The target was a bacterial DUF4242 domain-containing protein.

Target sequence: MSSTFYIVHHEFKAGKAEKWWETAYAAMAPGGGWDDAVVANKEKGFYNHSANAVTKNGPVYCFWEVKEGISAEEFQEFIDGPSGPGFGQDALMNICKPIDTALMNGQTPYPPVFS

Starting minibinder: PSERELRRKAREARAILLQMAGLMRADGDRDSERQLHEQRGRIRALAADLPTPEARERLRRHFGEVRFENARLAVESGPEVAALHARLREVTSS

Predicted starting complex, target first:
């Protein structure tokens, strides 16, 4: 069984970056629920390997792993939804691109967490 | 936490979420109101299954998910909602 890795490009909509960062910091603070969300999302088949902010106004590039059997459409819905990195704020345009590991000789960008 | 403690946390969390839902209804934010009631229902369902270890863990995790999912409201919906979210965090954290 094999998972699919994605590069996710997060572009901020005009005027939305500051509120998004405030929400992200609140979620990541002690008691904000981030750690529990990570566990729950992994159980659903979605795992964030890294988040890479380029500037405070974007973009943010994330690497995600998605369990085999979950479609690109299902992953897009997760990324755009309230449990994903957009928090339901309509602050992000999210472009999800599957990584073709065959082009990299079978190498994945991170050690897989799904079997 | 003990089963009794988790039941108390569930009752308190559901009460806080109800207050938040009332504020969202008053603001005309029907999507957020609906989300909060769904969260209340999920907590009630998980609390009903508490005798099992699996249900206890799912409830504890769901408390965290609810805090995460409502981070937007804490930021966007004014100081009263922010205060309720802070109470939710206090009640539902270990």
């Amino acid at each position: 069984m094999s998972s699919t890795f994605y590069i996710v490009h997060h572009e901020f909509k005009a005027g939305k970056a500051e509120k998004w960062w405030e929400t992200a910091y609140a979620a990541m603070a002690p008691g904000g629920g981030w750690d529990d969300a990570v566990v729950a999302n992994k159980e659903k088949g979605f795992y964030n390997h890294s988040a890479n902010a380029v500037t405070k106004n974007g973009p943010v590039y994330c690497f995600w792993e998605v369990k085999e059997g979950i479609s690109a459409e299902e992953f897009q819905e997760f990324i755009d939804g309230p449990s994903g990195p957009g928090f339901g704020q309509d602050a992000l345009m999210n472009i999800c691109k599957p990584i073709d590991t065959a082009l990299m000789n079978g190498q994945t960008p991170y050690p897989p967490v799904f079997s | 936490p003990s089963e009794r403690e988790l039941r108390r946390k569930a009752r308190e969390a559901r009460a806080i979420l109800l207050q938040m839902a009332g504020l969202m209804r008053a603001d005309g934010d029907r999507d957020s109101e609906r989300q909060l009631h769904e969260q209340r229902g999920r907590i009630r369902a998980l609390a009903a299954d508490l005798p099992t270890p699996e249900a206890r863990e799912r409830l504890r995790r769901h408390f965290g998910e609810v805090r995460f999912e409502n981070a937007r409201l804490a930021v966007e919906s004014g100081p009263e909602v922010a205060a309720l979210h802070a109470r939710l965090r206090e009640v539902t954290s270990s």

All structures and binding effects described here were predicted by computation, not measured.

## Round 1: p.Arg67Val

Binder Arg67, in helix 3, was changed to valine. The arginine had formed a salt bridge with target Asp36 and rested on Gly31, hydrogen-bonding to its backbone. The mutation was predicted to improve binding, and this variant became the template for further mutations. Val67 lay against target Gly32, while binder Gln35 gained contact with target Pro82 and binder Arg61 lost target Ala40. A compact side chain may suit this glycine-rich loop.

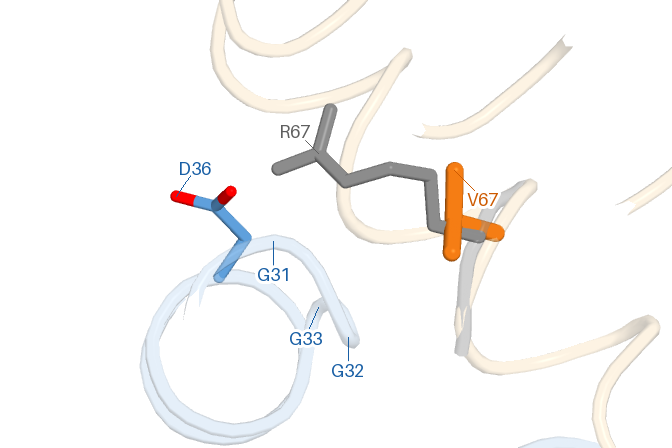
The p.Arg67Val site, with the old side chain in gray, the new one in orange, and target Gly31, Gly32, Gly33 and Asp36 in blue. Only one of the repeated predictions is pictured each time, with dashes for its possible hydrogen bonds; the text goes by what most predictions agree on, which may be fewer bonds.

## Round 2: p.Arg72Lys

Lysine replaced binder Arg72, which reached from helix 3 to target loop residues Gly88 and Gln89. The variant ranked worse and was set aside. Lys72 kept those neighbours, added target Phe87 and hydrogen-bonded to the Gly88 backbone, so the contacts did not explain the loss.

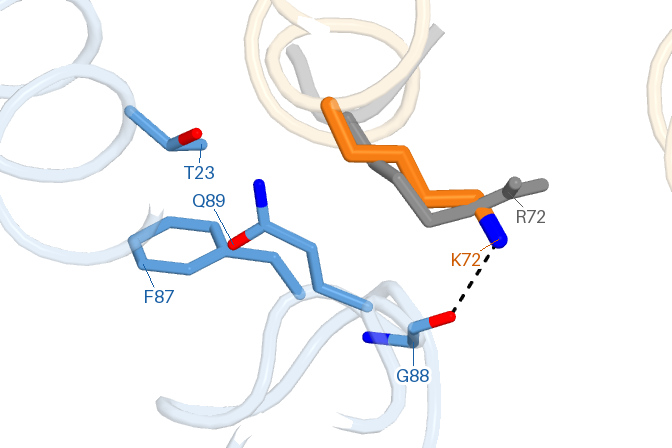
The p.Arg72Lys site with target Thr23, Phe87, Gly88 and Gln89.

## Round 3: p.Val75Lys

Binder Val75, in helix 3, sat against Lys19, Glu22 and Thr23 of a target helix and was mutated to lysine. A large predicted loss followed, leaving the template unchanged. The complex could not be modelled reliably. A long, charged side chain probably fitted poorly here, particularly beside target Lys19.

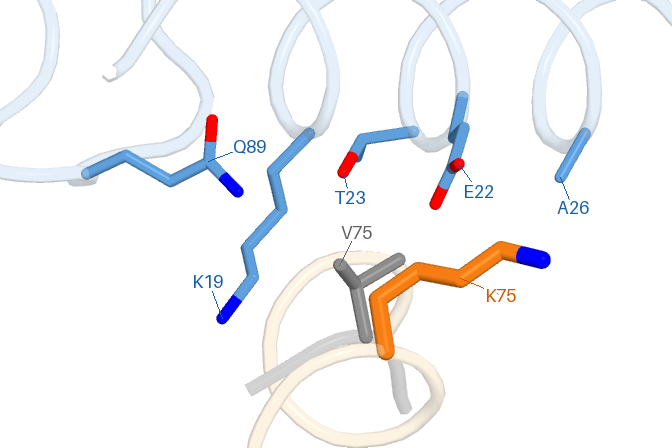
Target Lys19, Glu22, Thr23 and Ala26 around p.Val75Lys.

## Round 4: p.Arg61Glu

This mutation reversed the charge of binder Arg61, a helix 3 residue touching target Asp36 and Val39. It was predicted to impair binding severely and was dropped. No dependable binding mode emerged, but repulsion from Asp36 and Glu43 on the target helix was a plausible cause.

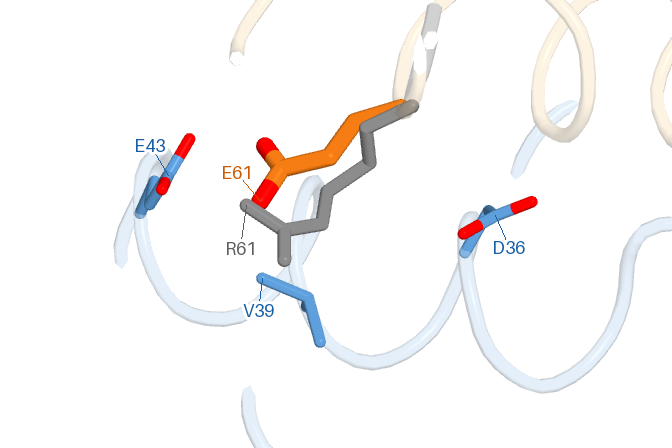
The p.Arg61Glu variant laid onto the template's pose, with target Asp36, Val39 and Glu43.

## Round 5: p.Glu76Met

Binder Glu76, in helix 3, contacted target Lys19 and Gln89 and hydrogen-bonded to the latter. With methionine in its place, the design underperformed in silico and was not kept. Met76 touched only Lys19, and binder Gln35 lost its contact with target Pro82. Giving up the polar link to Gln89 probably contributed.

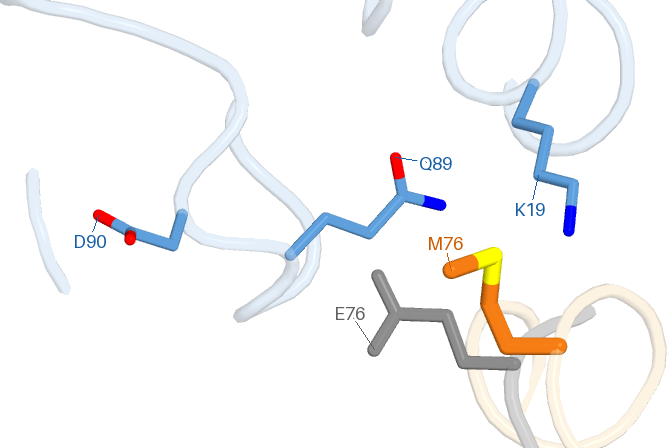
The p.Glu76Met site with target Lys19, Gln89 and Asp90.

## Round 6: p.Glu76Asn

The same binder glutamate, partner of target Lys19 and Gln89, was changed to asparagine. This ranked far worse than the template, which was retained. The binder's placement was uncertain. Asparagine can form hydrogen bonds, but it is neutral and a carbon shorter, and may have fallen short of these partners.

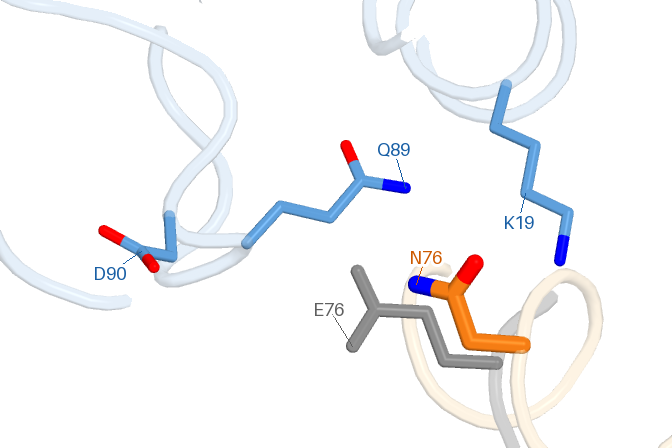
Target Lys19, Gln89 and Asp90 around p.Glu76Asn.

## Round 7: p.Glu65Asp

Aspartate replaced binder Glu65, which lay across target Ala40 from helix 3 and formed a salt bridge with target Lys44. The modelled interface deteriorated sharply, and the mutation was discarded. There was no trustworthy structure to inspect. Since the charge was conserved, the likely problem was reach, although aspartate's lower helix propensity could also have mattered.

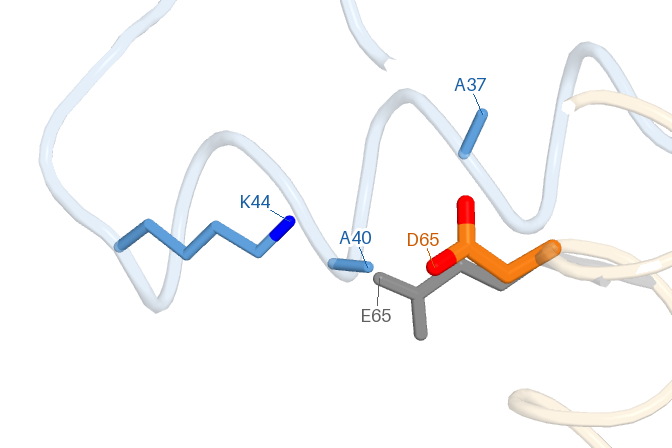
The p.Glu65Asp site with target Ala37, Ala40 and Lys44.

## Round 8: p.Arg89Tyr

Binder Arg89, in helix 4, touched target Gly31 and was exchanged for tyrosine. The predicted loss was large, so arginine stayed. The variant could not be placed with confidence. A rigid ring may fit this loop less readily than a flexible chain, but the modest original contact did not explain so large an effect.

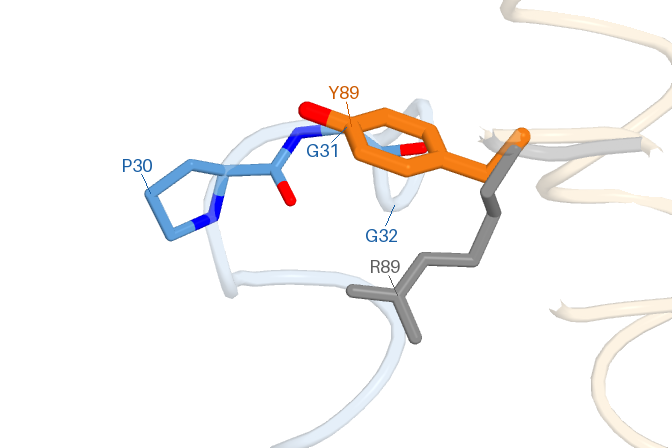
The p.Arg89Tyr variant overlaid on the template's pose, with target Pro30, Gly31 and Gly32.

## Round 9: p.Arg72Leu

Leucine was substituted for binder Arg72, next to target Gly88 and Gln89. The change was predicted to impair binding and was not carried forward. Leu72 contacted target Lys19, Thr23, Phe87 and Gln89, while binder Glu76 traded its hydrogen bond to target Gln89 for a salt bridge with target Lys16. Disturbing that neighbour may have outweighed the added packing.

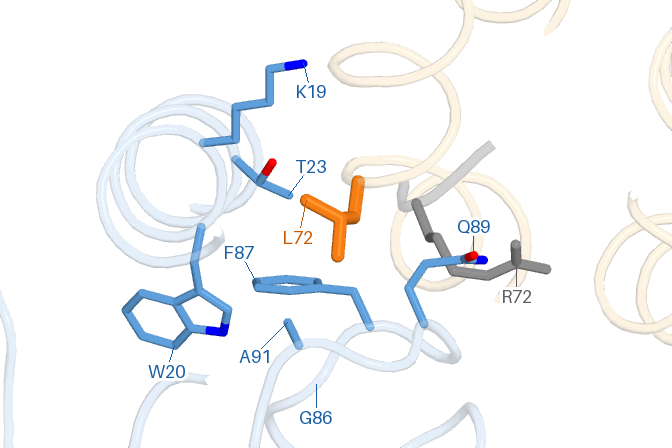
Target Lys19, Thr23, Phe87 and Gln89 around p.Arg72Leu.

## Round 10: p.Arg61Met

Binder Arg61, lying against target Asp36 and Val39, was changed to methionine. The variant underperformed the template by a wide margin in silico and was dropped. Its bound arrangement was unresolved. With both a neutral chain and glutamate faring poorly, this acidic patch appeared to favor positive charge.

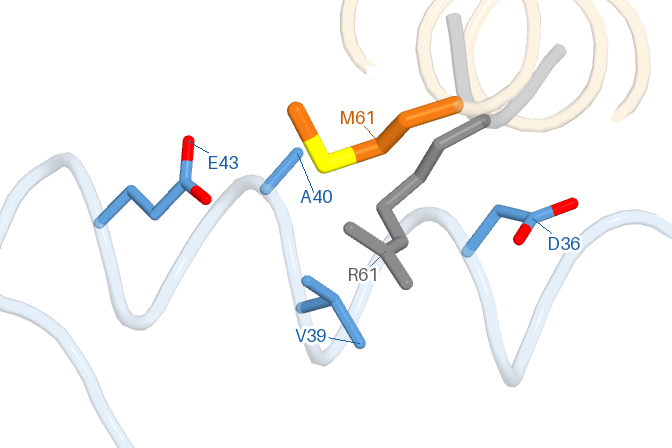
The p.Arg61Met site with target Asp36, Val39, Ala40 and Glu43.

## Round 11: p.Arg60Ala

Binder Arg60, a helix 3 residue salt-bridged to target Asp36, was cut back to alanine. The result was a large predicted loss, and the template stood. No reliable complex was obtained. Alanine cannot pair with a carboxylate, so the missing salt bridge was the likely cause.

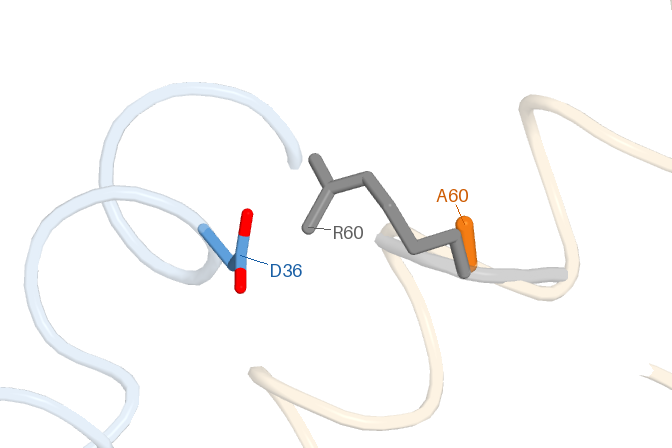
The p.Arg60Ala variant laid onto the template's pose, with target Asp36.

## Round 12: p.Phe68Gly

The ring of binder Phe68, in helix 3, nestled among target Ala27, Gly33, Trp34, Ala37, Ser83 and Phe87. Replacing it with glycine was predicted to impair binding greatly, and phenylalanine was kept. The prediction gave no credible placement. Glycine would presumably leave this largely nonpolar pocket empty and might also loosen the helix.

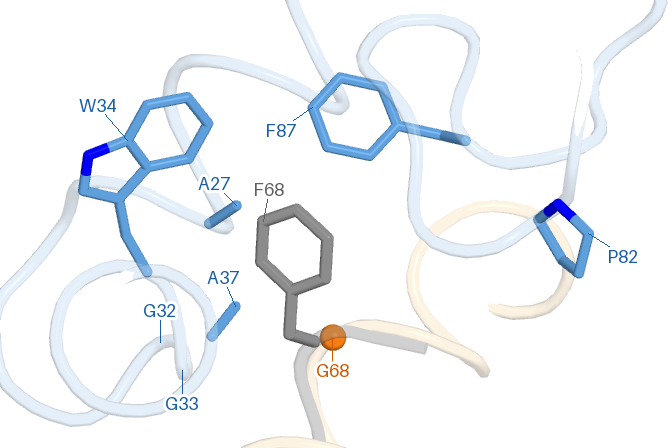
Target Ala27, Trp34, Ala37 and Phe87 around p.Phe68Gly.

## Round 13: p.Arg72Ala

Binder Arg72, in contact with target Gly88 and Gln89, was shortened to alanine. This variant outperformed the template in silico and replaced it. Ala72 touched only Gln89. A small, helix-favoring residue may have let its neighbours settle more easily, though size alone could not explain why lysine and leucine had ranked below arginine.

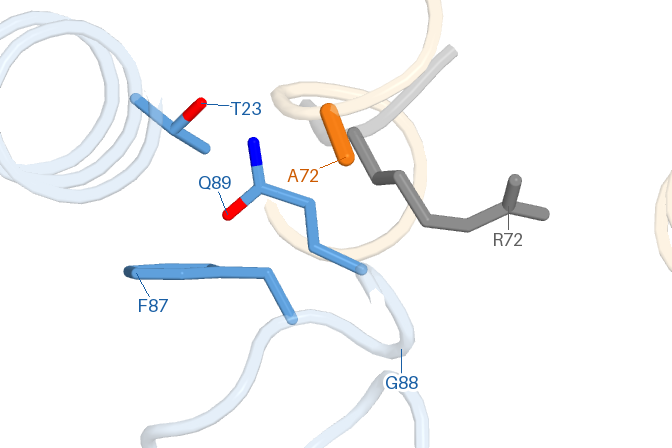
The p.Arg72Ala site with target Thr23, Phe87, Gly88 and Gln89.

## Round 14: p.Ala71Gln

Glutamine replaced binder Ala71, in helix 3, which had only grazed target Thr23 and Ala27. The modelled interface improved, and the mutation joined the template. Gln71 lay against target Ala26 and Ala27 and hydrogen-bonded to the backbones of Ala26 and Gly32. Binder Arg61 also gained a salt bridge with target Glu43. The longer side chain probably spanned a gap, bringing its amide to exposed backbone groups.

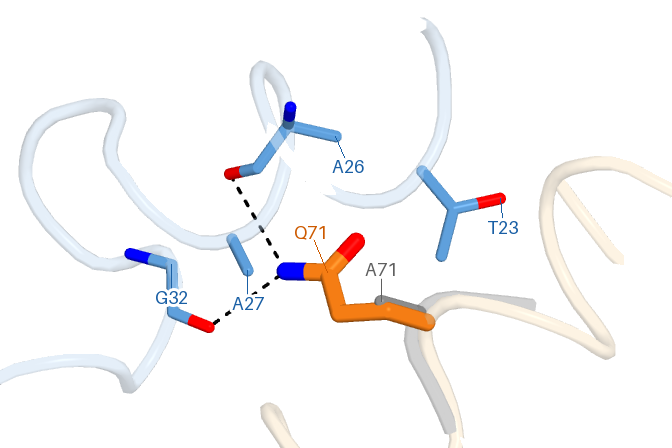
Target Thr23, Ala26, Ala27 and Gly32 around p.Ala71Gln.

## Round 15: p.Glu76Asn

Asparagine was tried again at binder position 76, where the current template's glutamate touched and hydrogen-bonded to target Gln89. It ranked worse and was left out. Asn76 made only glancing contact with target Lys19 and Gln89, consistent with a side chain too short to keep the hydrogen bond.

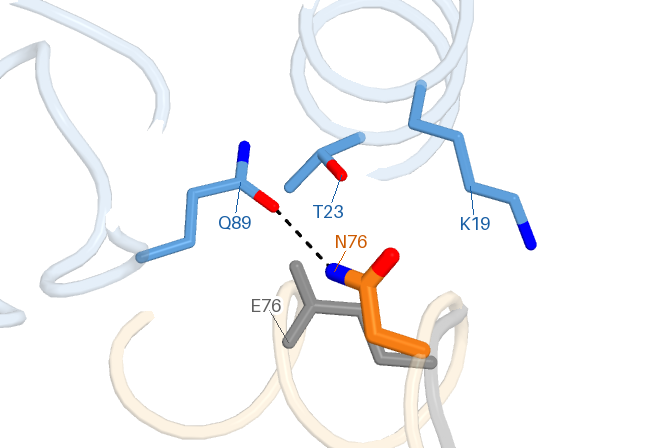
The p.Glu76Asn site with target Lys19, Thr23 and Gln89.

## Round 16: p.Gln35Met

Binder Gln35, in helix 2, rested on target loop residue Pro82 and was mutated to methionine. This brought a predicted gain, and the variant became the template. Met35 contacted the same proline. Its nonpolar side chain probably matched the proline ring better than an amide had.

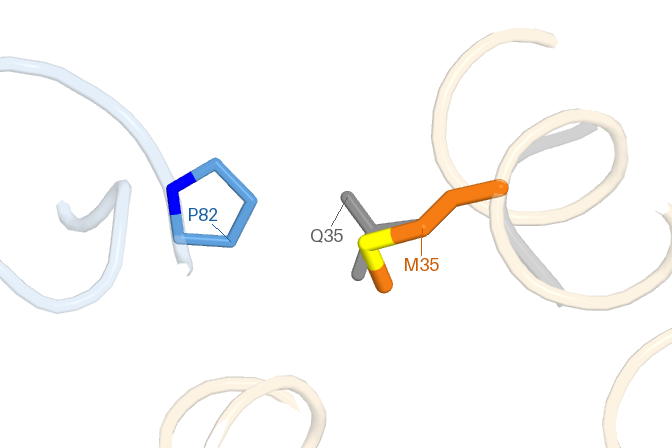
The p.Gln35Met site with target Pro82.

## Round 17: p.Glu76Arg

Arginine replaced binder Glu76, which in this template formed a salt bridge with target Lys19 as well as the hydrogen bond to target Gln89. The modelled interface deteriorated severely, so glutamate was retained. The new contacts could not be assigned reliably, but reversing the charge probably turned attraction to Lys19 into repulsion.

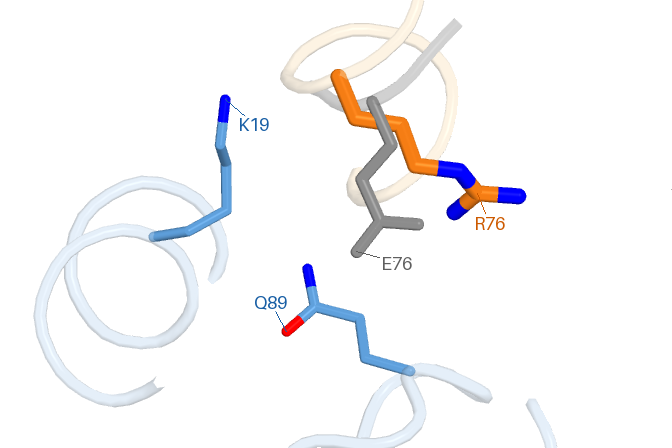
Target Lys19 and Gln89 beside p.Glu76Arg.

## Round 18: p.Phe68Val

Valine was substituted for binder Phe68 in the pocket that included target Trp34, Ala37 and Phe87. The variant ranked far worse and was discarded. No convincing complex was predicted. Although hydrophobic, valine was probably too short to fill the space left by the ring.

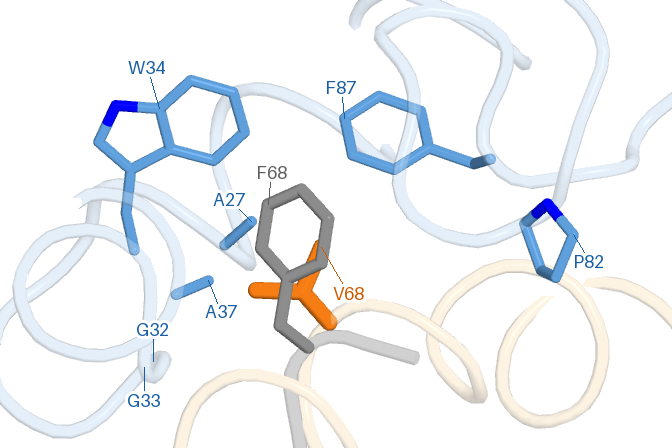
The p.Phe68Val site with target Ala27, Trp34, Ala37 and Phe87.

## Round 19: p.Phe68Ile

Binder Phe68, seated against target Trp34, Phe87 and their neighbours, was changed to isoleucine. A large loss was predicted, and the template stayed as it was. The binding mode was uncertain. Taken with glycine and valine, this suggested that the pocket needed the size and flat shape of an aromatic ring.

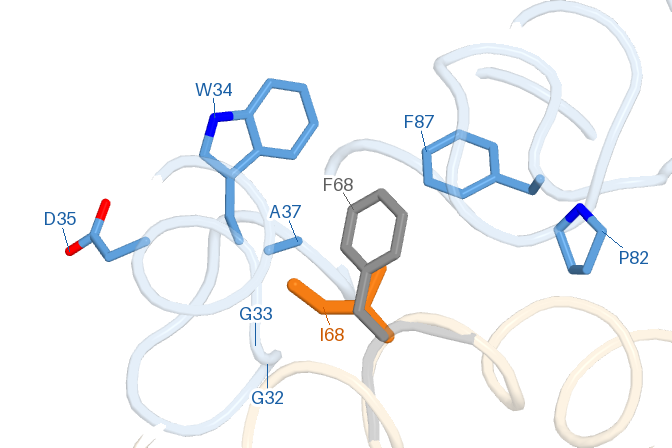
The p.Phe68Ile variant overlaid on the template's pose, with target Gly33, Trp34, Ala37 and Phe87.

## The resulting design

The best design carried p.Gln35Met, p.Arg67Val, p.Ala71Gln and p.Arg72Ala. It ranked far better than the starting minibinder, and its interface was predicted with confidence.

Final sequence: PSERELRRKAREARAILLQMAGLMRADGDRDSERMLHEQRGRIRALAADLPTPEARERLRRHFGEVVFENQALAVESGPEVAALHARLREVTSS

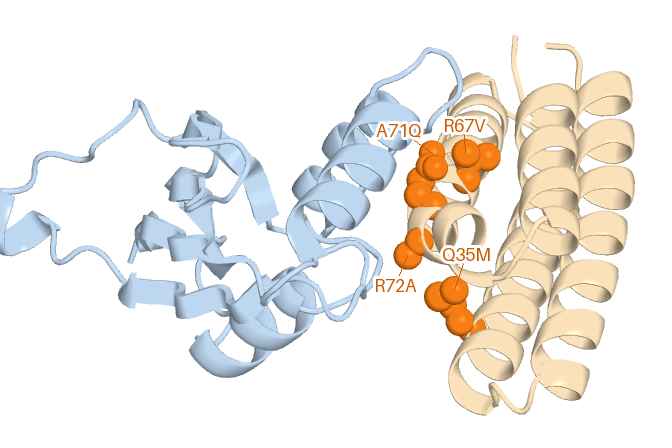
The whole final complex, with the target in pale blue, the binder in pale orange and the side chains that differ from the start as orange spheres.

## What the predictions favored

Binder helix 3 carried most of the modelled interface. At its centre, the predictions favored Phe68 in the pocket by target Trp34 and Phe87. Around it they favored long, charged binder side chains: Arg60 and Arg61 facing target Asp36 and Glu43, Glu65 reaching target Lys44, and Glu76 meeting target Lys19 and Gln89. Binder Glu69 hydrogen-bonded to target Ser83 but was never varied.

Compact nonpolar residues were preferred at binder positions 67, 72 and 75, glutamine at 71 to reach the target backbone, and methionine at 35 against target Pro82. At binder position 89, arginine was favored over tyrosine beside target Gly31.

The predictions argued against replacing the binder's ring at 68 with a smaller side chain, shortening the glutamates at 65 or 76, removing or reversing the paired charges, and putting lysine at 75. Extra contacts were not a sufficient guide either: at binder position 72, lysine and leucine touched more of the target, yet alanine ranked best.